# Mutations in a minibinder directed at a Lewinellaceae metal-dependent hydrolase

Target, an endonuclease/exonuclease/phosphatase family hydrolase: MKTSNILKWAALATLAGAIVACTPFRGAGDENPLTVMTYNIRYDSRDDGSNRWENRRDLLVSQVLFHQPDILGTQEVLSNQLDFLDRELRNYEYVGIGREGGNEGEFSALFYNDEKLRVEDSGTFWLSPTPGEVSTGWDAALPRIVTWARFRRLDTREYFMAFNTHFDHQGEEARLESARLLVSSISRMNTENLPVVVTGDLNLTPDTEAISVLTDYLEDAYAEADVRLGPVGTFTGFDYDAPAERRIDYVMVSEGIEVQRYAVLTDAVDRRFPSDHFPVVAKLVFP

Starting binder, 64 residues: MKKKYPFIFGPPEDEEELRKKVLEITGEETEIHPIKVNGKQFYTIVFEAETYEEAEKLLEELEK

Computed backbone of the complex, before any changes:
């Protein structure tokens, strides 16, 4: 009885050990996740009435902090809004300059979680025939910029590039040429062939030639996502009662990045949205 | 009617050699503006062409 019981326990221990050894390779620790958000925050306009920045900024910050994006591409950020975001988004830093140069005009600021990411290089170029200097391109109404960074991930020591932009709202030629310039610039600047993330308000619906220029080179996170949440559209105009029908805010990724989850965030308090655009958030897995 | 099509190009080792090669390809004065990427000197080359595809072919010739 005693010796047979010892052999039974030894056999069970061996079988249990084999079962445990077969399972470890499927864990979440093999993932290389990154959460990306793009957010046109609507500039601080005196004409916004009850939707003035001061009345919606706390909800906007709470929404961002709840989702904890690793990078946040912003658009329509004036310097006072930038100062507020820099203070209130604790553990976030940003890169970017104003579209009029220095601290002037709207920023397409690229915020990042400085506990997870380090900026190794960054810059700004204009969507125009003269990208090196403040300029307005083609039939654009306004100067338009791309803010970019080369990040190092602190947990993996791997690198990636992010590009954040806001295409012109009026110039149809400018939006097409901006897409062409963005693709050609990414492909030539990315000499290390790093993973690429693009965020922005492109002022284009998916069925346009300019978007096809981008999707010939990049993957649209909406189209690639395993799980999608929220409306198709990303623009509300602050109209709580109207459906969001136009998808003009995008997260795009280079080939090899998996898009696990994609959401358009529709949070509101007292029928008031944090912005006239919904933010887009995507959970990515890098190769 | 020709339009301007900008391309970021680089990094070349020699700016003077770049300007000569671009002149050989286009046969005319071409706008070339410096821009820095990752601390390295790149250039925006502004090809004048009737179509984007024509401008792309000029860039491909430069990259040979």
């Amino acid at each position: 009885m005693k010796t047979s019981n010892i052999l039974k326990w030894a056999a069970l221990a061996t079988l249990a050990g084999a079962i445990v050894a077969c399972t470890p390779f499927r864990g979440a620790g093999d993932e290389n996740p990154l959460t990306v958000m793009t957010y046109n925050i609507r500039y601080d306009s005196r004409d916004d009435g009850s939707n003035r920045w001061e009345n919606r900024r706390d909800l906007l910050v709470s929404q961002v902090l709840f989702h904890q994006p690793d990078i946040l591409g912003t658009q329509e950020v004036l310097s006072n809004q930038l100062d507020f975001l820099d203070r209130e988004l604790r553990n976030y830093e940003y890169v970017g300059i104003g579209r009029e140069g220095g601290n002037e005009g709207e920023f397409s600021a690229l915020f990042y979680n400085d506990e997870k990411l380090r900026v190794e290089d960054s810059g700004t170029f204009w969507l125009s025939p003269t990208p090196g200097e403040v300029s307005t391109g083609w039939d654009a109404a306004l100067p338009r910029i791309v803010t970019w960074a080369r990040f190092r991930r602190l947990d993996t020591r791997e690198y990636f590039m992010a590009f954040n932009t806001h295409f012109d709202h009026q110039g149809e030629e400018a939006r097409l040429e901006s897409a062409r310039l963005l693709v050609s610039s990414i492909s030539r600047m990315n000499t290390e062939n790093l993973p690429v993330v693009v965020t922005g308000d492109l002022n284009l619906t998916p069925d346009t030639e300019a978007i096809s220029v981008l999707t010939d080179y990049l993957e649209d996170a909406y189209a690639e996502a395993d799980v999608r949440l929220g409306p198709v559209g990303t623009f509300t105009g602050f109209d709580y009662d109207a459906p969001a029908e136009r998808r003009i805010d995008y997260v795009m990724v280079s080939e090899g990045i998996e898009v696990q989850r994609y959401a358009v965030l529709t949070d509101a308090v007292d029928r008031r949205f944090p912005s006239d655009h919904f933010p887009v958030v995507a959970k990515l897995v890098f190769p | 009617m020709k339009k301007k099509y900008p391309f970021i190009f680089g990094p070349p080792e020699d700016e003077e050699e770049l300007r000569k090669k671009v002149l050989e390809i286009t046969g005319e004065e071409t706008e070339i503006h410096p821009i820095k990427v990752n601390g390295k000197q790149f250039y925006t080359i502004v090809f004048e062409a009737e179509t984007y595809e024509e401008a792309e072919k000029l860039l491909e010739e430069l990259e040979k």

All structures and effects on binding described here were computed, and none was tested experimentally.

The site on the target comprised a helical face running from Glu173 to Met189, a loop containing Pro129 and Pro131, and nearby strand residues including Asp121 and Trp148. The binder lay across it with its three strands and second helix. Each mutant was made from, and compared with, the best design so far, called the incumbent.

## Ile8Ser

The Ile8Ser mutant was predicted to bind the target less well than the starting design. Ile8, in the binder's first strand, had rested against target Ser185 and Met189, whereas the mutant could not be docked reliably. Serine is short and polar, and probably left the greasy methionine side chain poorly covered.

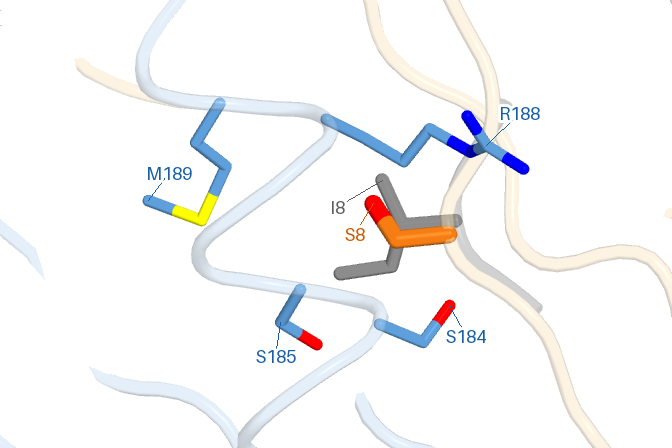
Ile8Ser near target Ser184, Ser185, Arg188 and Met189, with the old side chain in gray, the new one in orange and target residues in blue. Here and below, any dashes link polar atoms that lie close in one sampled model; only those that persist from model to model count as bonds in the text.

## Phe7Leu

The predicted effect of Phe7Leu on affinity was detrimental. Binder Phe7, also in the first strand, had only grazed target Ser184, and the mutant's placement was uncertain. So faint a contact hardly explains the loss, although the ring may have supported the binder's own fold.

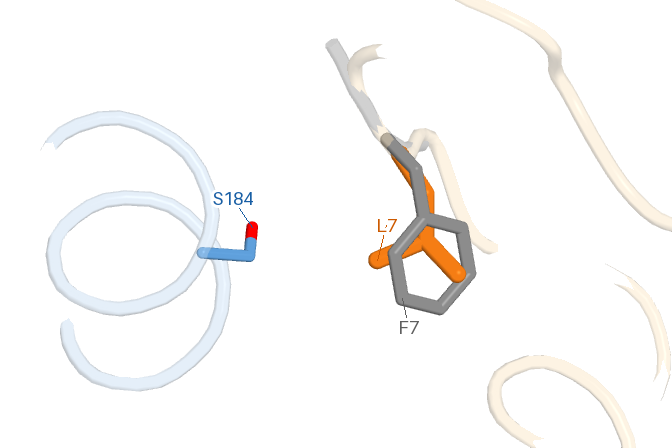
Phe7Leu, superimposed on the earlier design's pose, beside target Ser184.

## Ile8Asp + His33Asn

Ile8Asp + His33Asn was expected to render the binder less potent than the incumbent. Ile8 had packed against target Ser185 and Met189, while His33, in the binder's second strand, had just reached target Thr130. No dependable complex emerged. Burying a carboxylate beside methionine would be costly, but the two mutations were not separated.

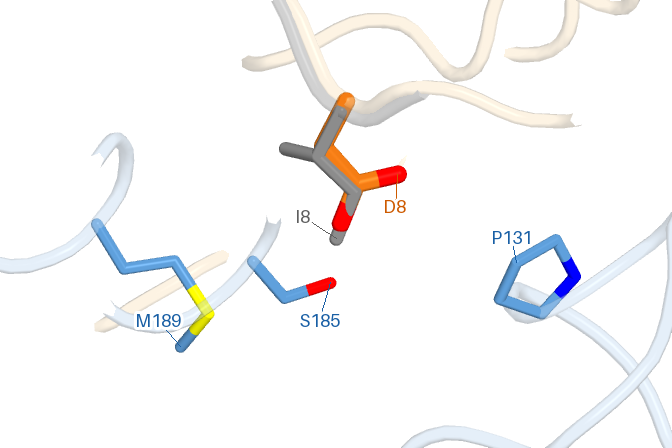
Ile8Asp, superimposed on the earlier design's pose, with target Pro131, Ser185 and Met189.

## Thr44Gln

With Thr44Gln, the modelled binder gripped the target more loosely than the incumbent did. Thr44, in the binder's third strand, had lain against target Pro131, and the mutant had no well-defined binding mode. A proline ring offers no hydrogen-bonding partner, so a flexible, polar amide may have been a poor match.

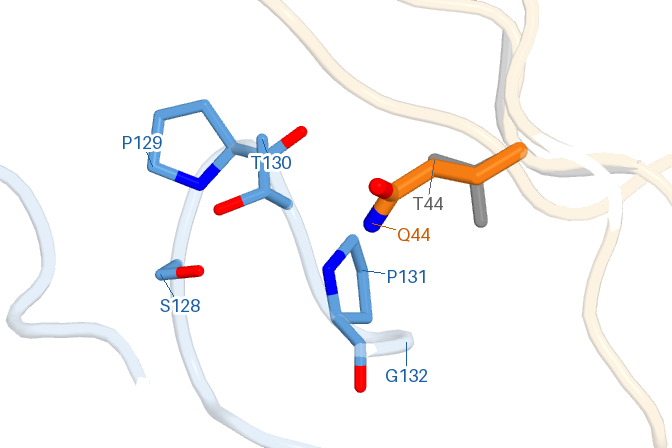
Thr44Gln, superimposed on the earlier design's pose, beside the target loop from Ser128 to Gly132.

## Pro6Phe

The predicted affinity of Pro6Phe sank below that of the incumbent. Binder Pro6 had nestled among target Pro129, Pro131, Trp138 and Leu181, but the mutant's position could not be established. Phenylalanine is also nonpolar, so the likelier problems were its bulk and the loss of proline's backbone constraint.

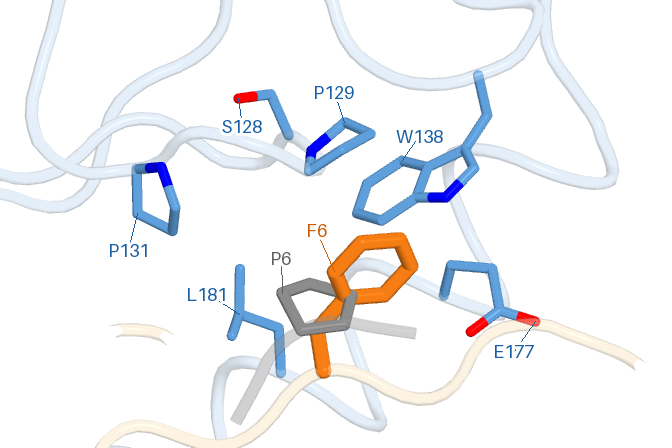
Pro6Phe among target Pro129, Pro131, Trp138 and Leu181.

## Lys3Arg + Phe7Met

The Lys3Arg + Phe7Met mutant was computed to bind less well. Binder Lys3 had formed a salt bridge with target Glu173, and Phe7 had brushed Ser184; the mutant gave no trustworthy pose. Arginine preserved the charge, and replacing Phe7 had already been unfavorable once, but neither mutation could be singled out. The starting design remained the incumbent.

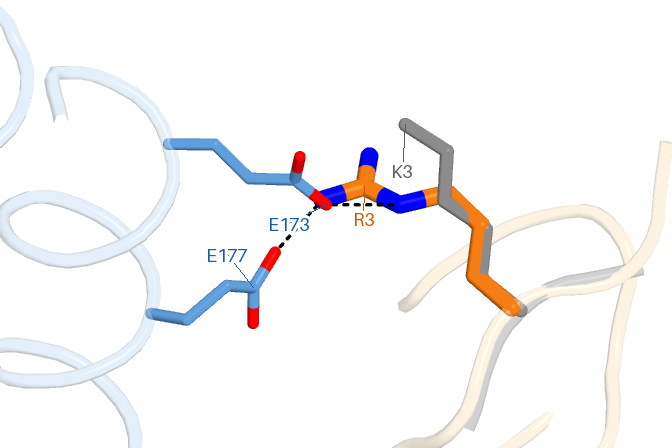
Lys3Arg near target Glu173 and Glu177.

## Lys4Arg + His33Gln

The predicted effect of Lys4Arg + His33Gln on affinity was strongly beneficial. In the binder's first strand, Lys4 had packed against target Pro129, whereas Arg4 only skimmed Pro129 and Trp138. Residue 33 exchanged a light touch on target Thr130 for equally light ones on Gly132 and Glu133, and binder Val46 lost its packing with Pro129. These contacts did not explain so large a gain, and neither mutation was tried alone. Both were carried forward in the new incumbent.

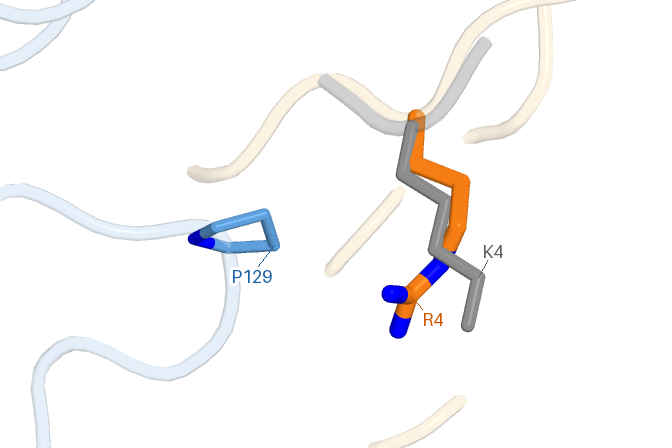
Lys4Arg beside target Pro129.

## Glu60Gln

Glu60Gln was expected to leave the binder about as potent as the incumbent. Glu60, in the binder's second helix, had made marginal contact with target Arg188, and Gln60 made no persistent contact. This peripheral charge apparently contributed little, and the mutation was not kept.

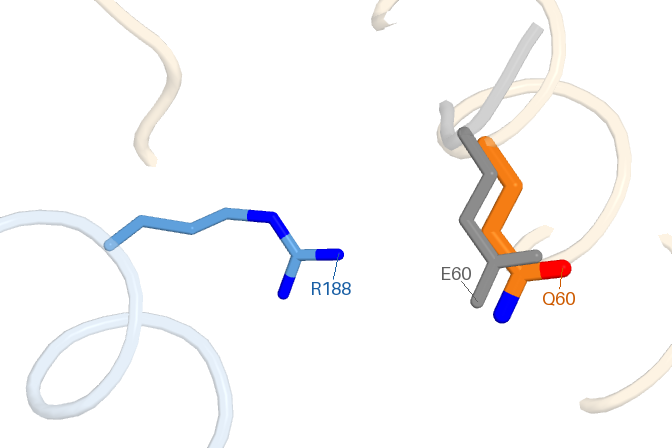
Glu60Gln near target Arg188.

## Ile8Trp

Once Ile8Trp was made, the predicted grip on the target was looser. In the incumbent, binder Ile8 packed against target Phe125, Ser185 and Met189. Trp8 kept these partners, reached Arg188, and added a hydrogen bond to Ser185 and a backbone hydrogen bond with Arg188. Binder Phe7, however, no longer packed against Ser184. The large indole may have fitted only by displacing its neighbors; added contacts did not guarantee a better design.

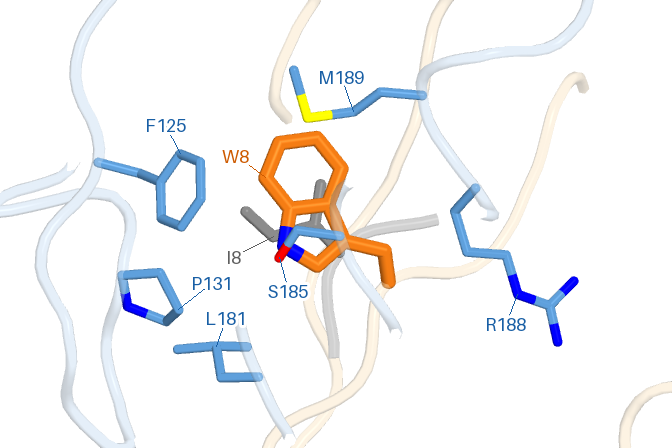
Ile8Trp among target Phe125, Ser185, Arg188 and Met189.

## Ile8Trp + Glu63Leu

The computed affinity of Ile8Trp + Glu63Leu fell far below that of the incumbent. Trp8 again added Arg188 packing and a Ser185 hydrogen bond to the contacts of Ile8, this time without the backbone bond. Binder Phe7 again lost target Ser184, while Phe42 gained packing with Thr191. In the binder's second helix, Leu63 still lay against target Arg188 but could not form the salt bridge that Glu63 had made. The larger loss than with Ile8Trp alone suggested that this charge pair mattered.

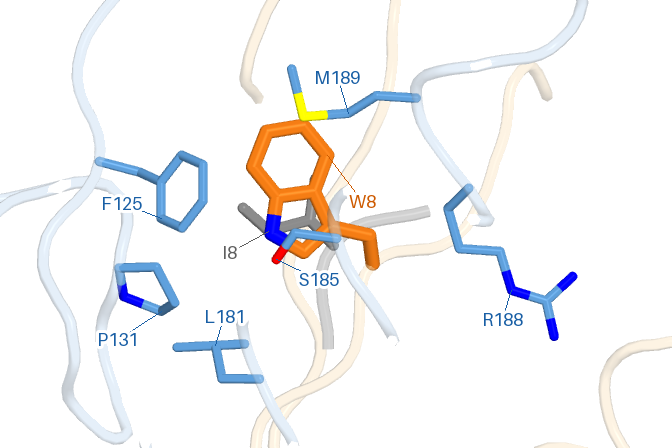
Ile8Trp, as modelled in the double mutant, with target Phe125, Ser185, Arg188 and Met189.

## Phe9Gly + Lys36Arg

The Phe9Gly + Lys36Arg mutant was predicted to bind much less well. Binder Phe9, in the first strand, had no lasting target contact, and Gly9 only grazed Arg188. In the second strand, Lys36 and Arg36 both just touched target Trp148. These small differences did not account for the result. Replacing an aromatic residue with glycine may have destabilized the binder's sheet, although that mutation was not isolated.

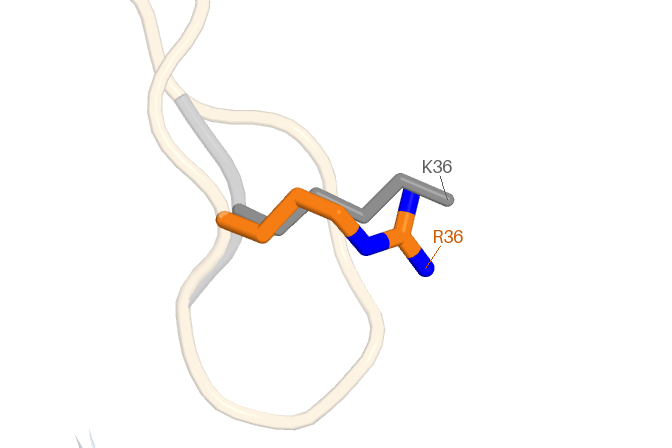
Lys36Arg, with no target residue close enough to be drawn.

## Tyr52Asp

The modelled effect of Tyr52Asp on affinity was severely detrimental. Tyr52, in the binder's second helix, had packed against target Arg180, and the mutant could not be placed with confidence. Although aspartate complements arginine in charge, it probably could not replace the broad surface of an aromatic ring.

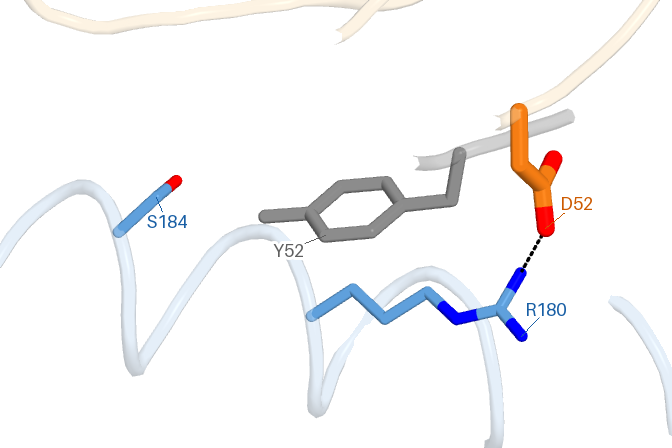
Tyr52Asp near target Arg180 and Ser184.

## Ile35Met

Ile35Met was expected to make the binder more potent than the incumbent. Ile35, in the binder's second strand, had lightly touched target Thr124 and Phe125, whereas Met35 held no consistent contact. The new contacts arose at binder Asn38, in a nearby loop, which packed against target Arg150 and hydrogen-bonded to Glu192. The unbranched side chain may have let this region settle differently. The mutant became the incumbent.

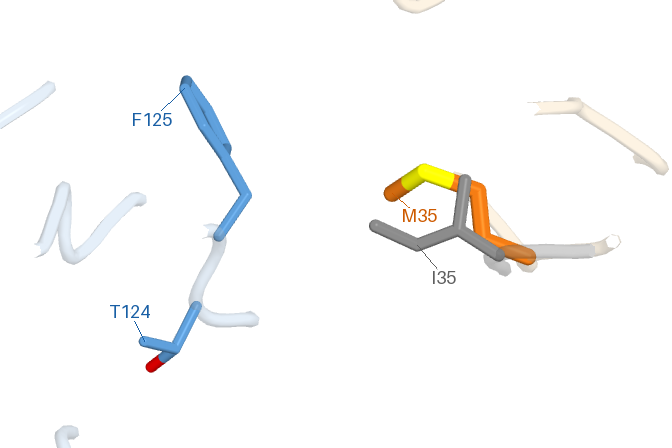
Ile35Met near target Thr124 and Phe125.

## Thr44Phe

With Thr44Phe, the binder was predicted to grip the target more tightly. Binder Phe44 kept the threonine's contact with target Pro131 and extended to Phe125. Binder Gln33 gained packing with Thr130 and a hydrogen bond to the Gly132 backbone, while Ile8 traded Phe125 for Arg188. Binder Pro6 and Phe7 lost their packing with Ser128 and Ser184, respectively. An aromatic ring plausibly suited this nonpolar patch better than threonine or the glutamine tried earlier. The mutation was retained.

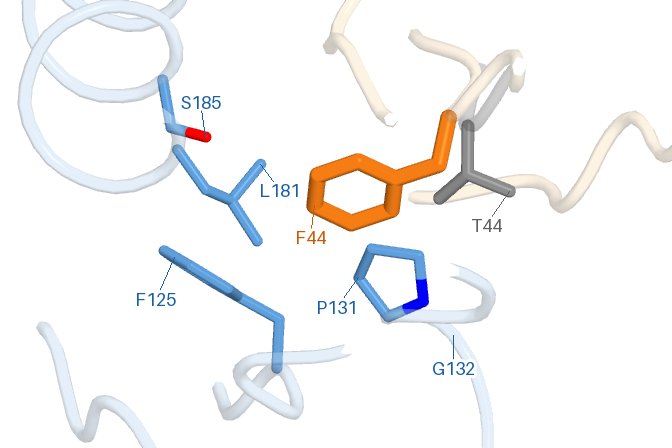
Thr44Phe with target Phe125, Pro131, Gly132, Leu181 and Ser185.

## Final design

The best design carried Lys4Arg + His33Gln + Ile35Met + Thr44Phe: MKKRYPFIFGPPEDEEELRKKVLEITGEETEIQPMKVNGKQFYFIVFEAETYEEAEKLLEELEK

It was predicted to bind far better than the starting design, with a confidently modelled interface. In this complex, binder Met35 joined Val37 against target Trp148 and Met189.

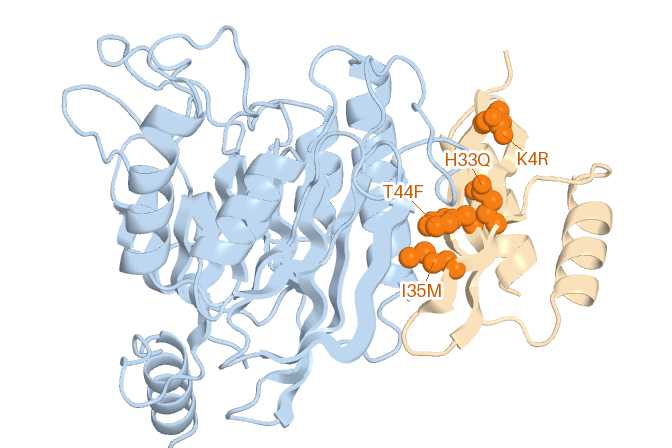
The whole final complex, with the target in pale blue, the binder in pale orange and side chains that differ from the start as orange spheres.

## What the predictions favored at this site

The predictions favored closely fitted nonpolar side chains at the center: binder Pro6 among target Pro129, Pro131, Trp138 and Leu181; Ile8 against Ser185 and Met189; Phe44 against Phe125 and Pro131; and flexible Met35 near Trp148. Around these, they favored aromatic Tyr52 against target Arg180 and acidic Glu63 paired with Arg188. Arg4 and Gln33, along the target's proline-containing loop, were supported only as a pair. The final model also kept the salt bridge from binder Lys3 to target Glu173 and the hydrogen bonds from Asn38 to Asp121 and Glu192, though neither position was probed alone.

The predictions disfavored small polar or oversized residues at binder position 8, a bulky ring at 6, a polar amide at 44 and aspartate at 52. They also counselled caution in replacing binder Phe7 or Phe9, even though these rings made little contact with the target.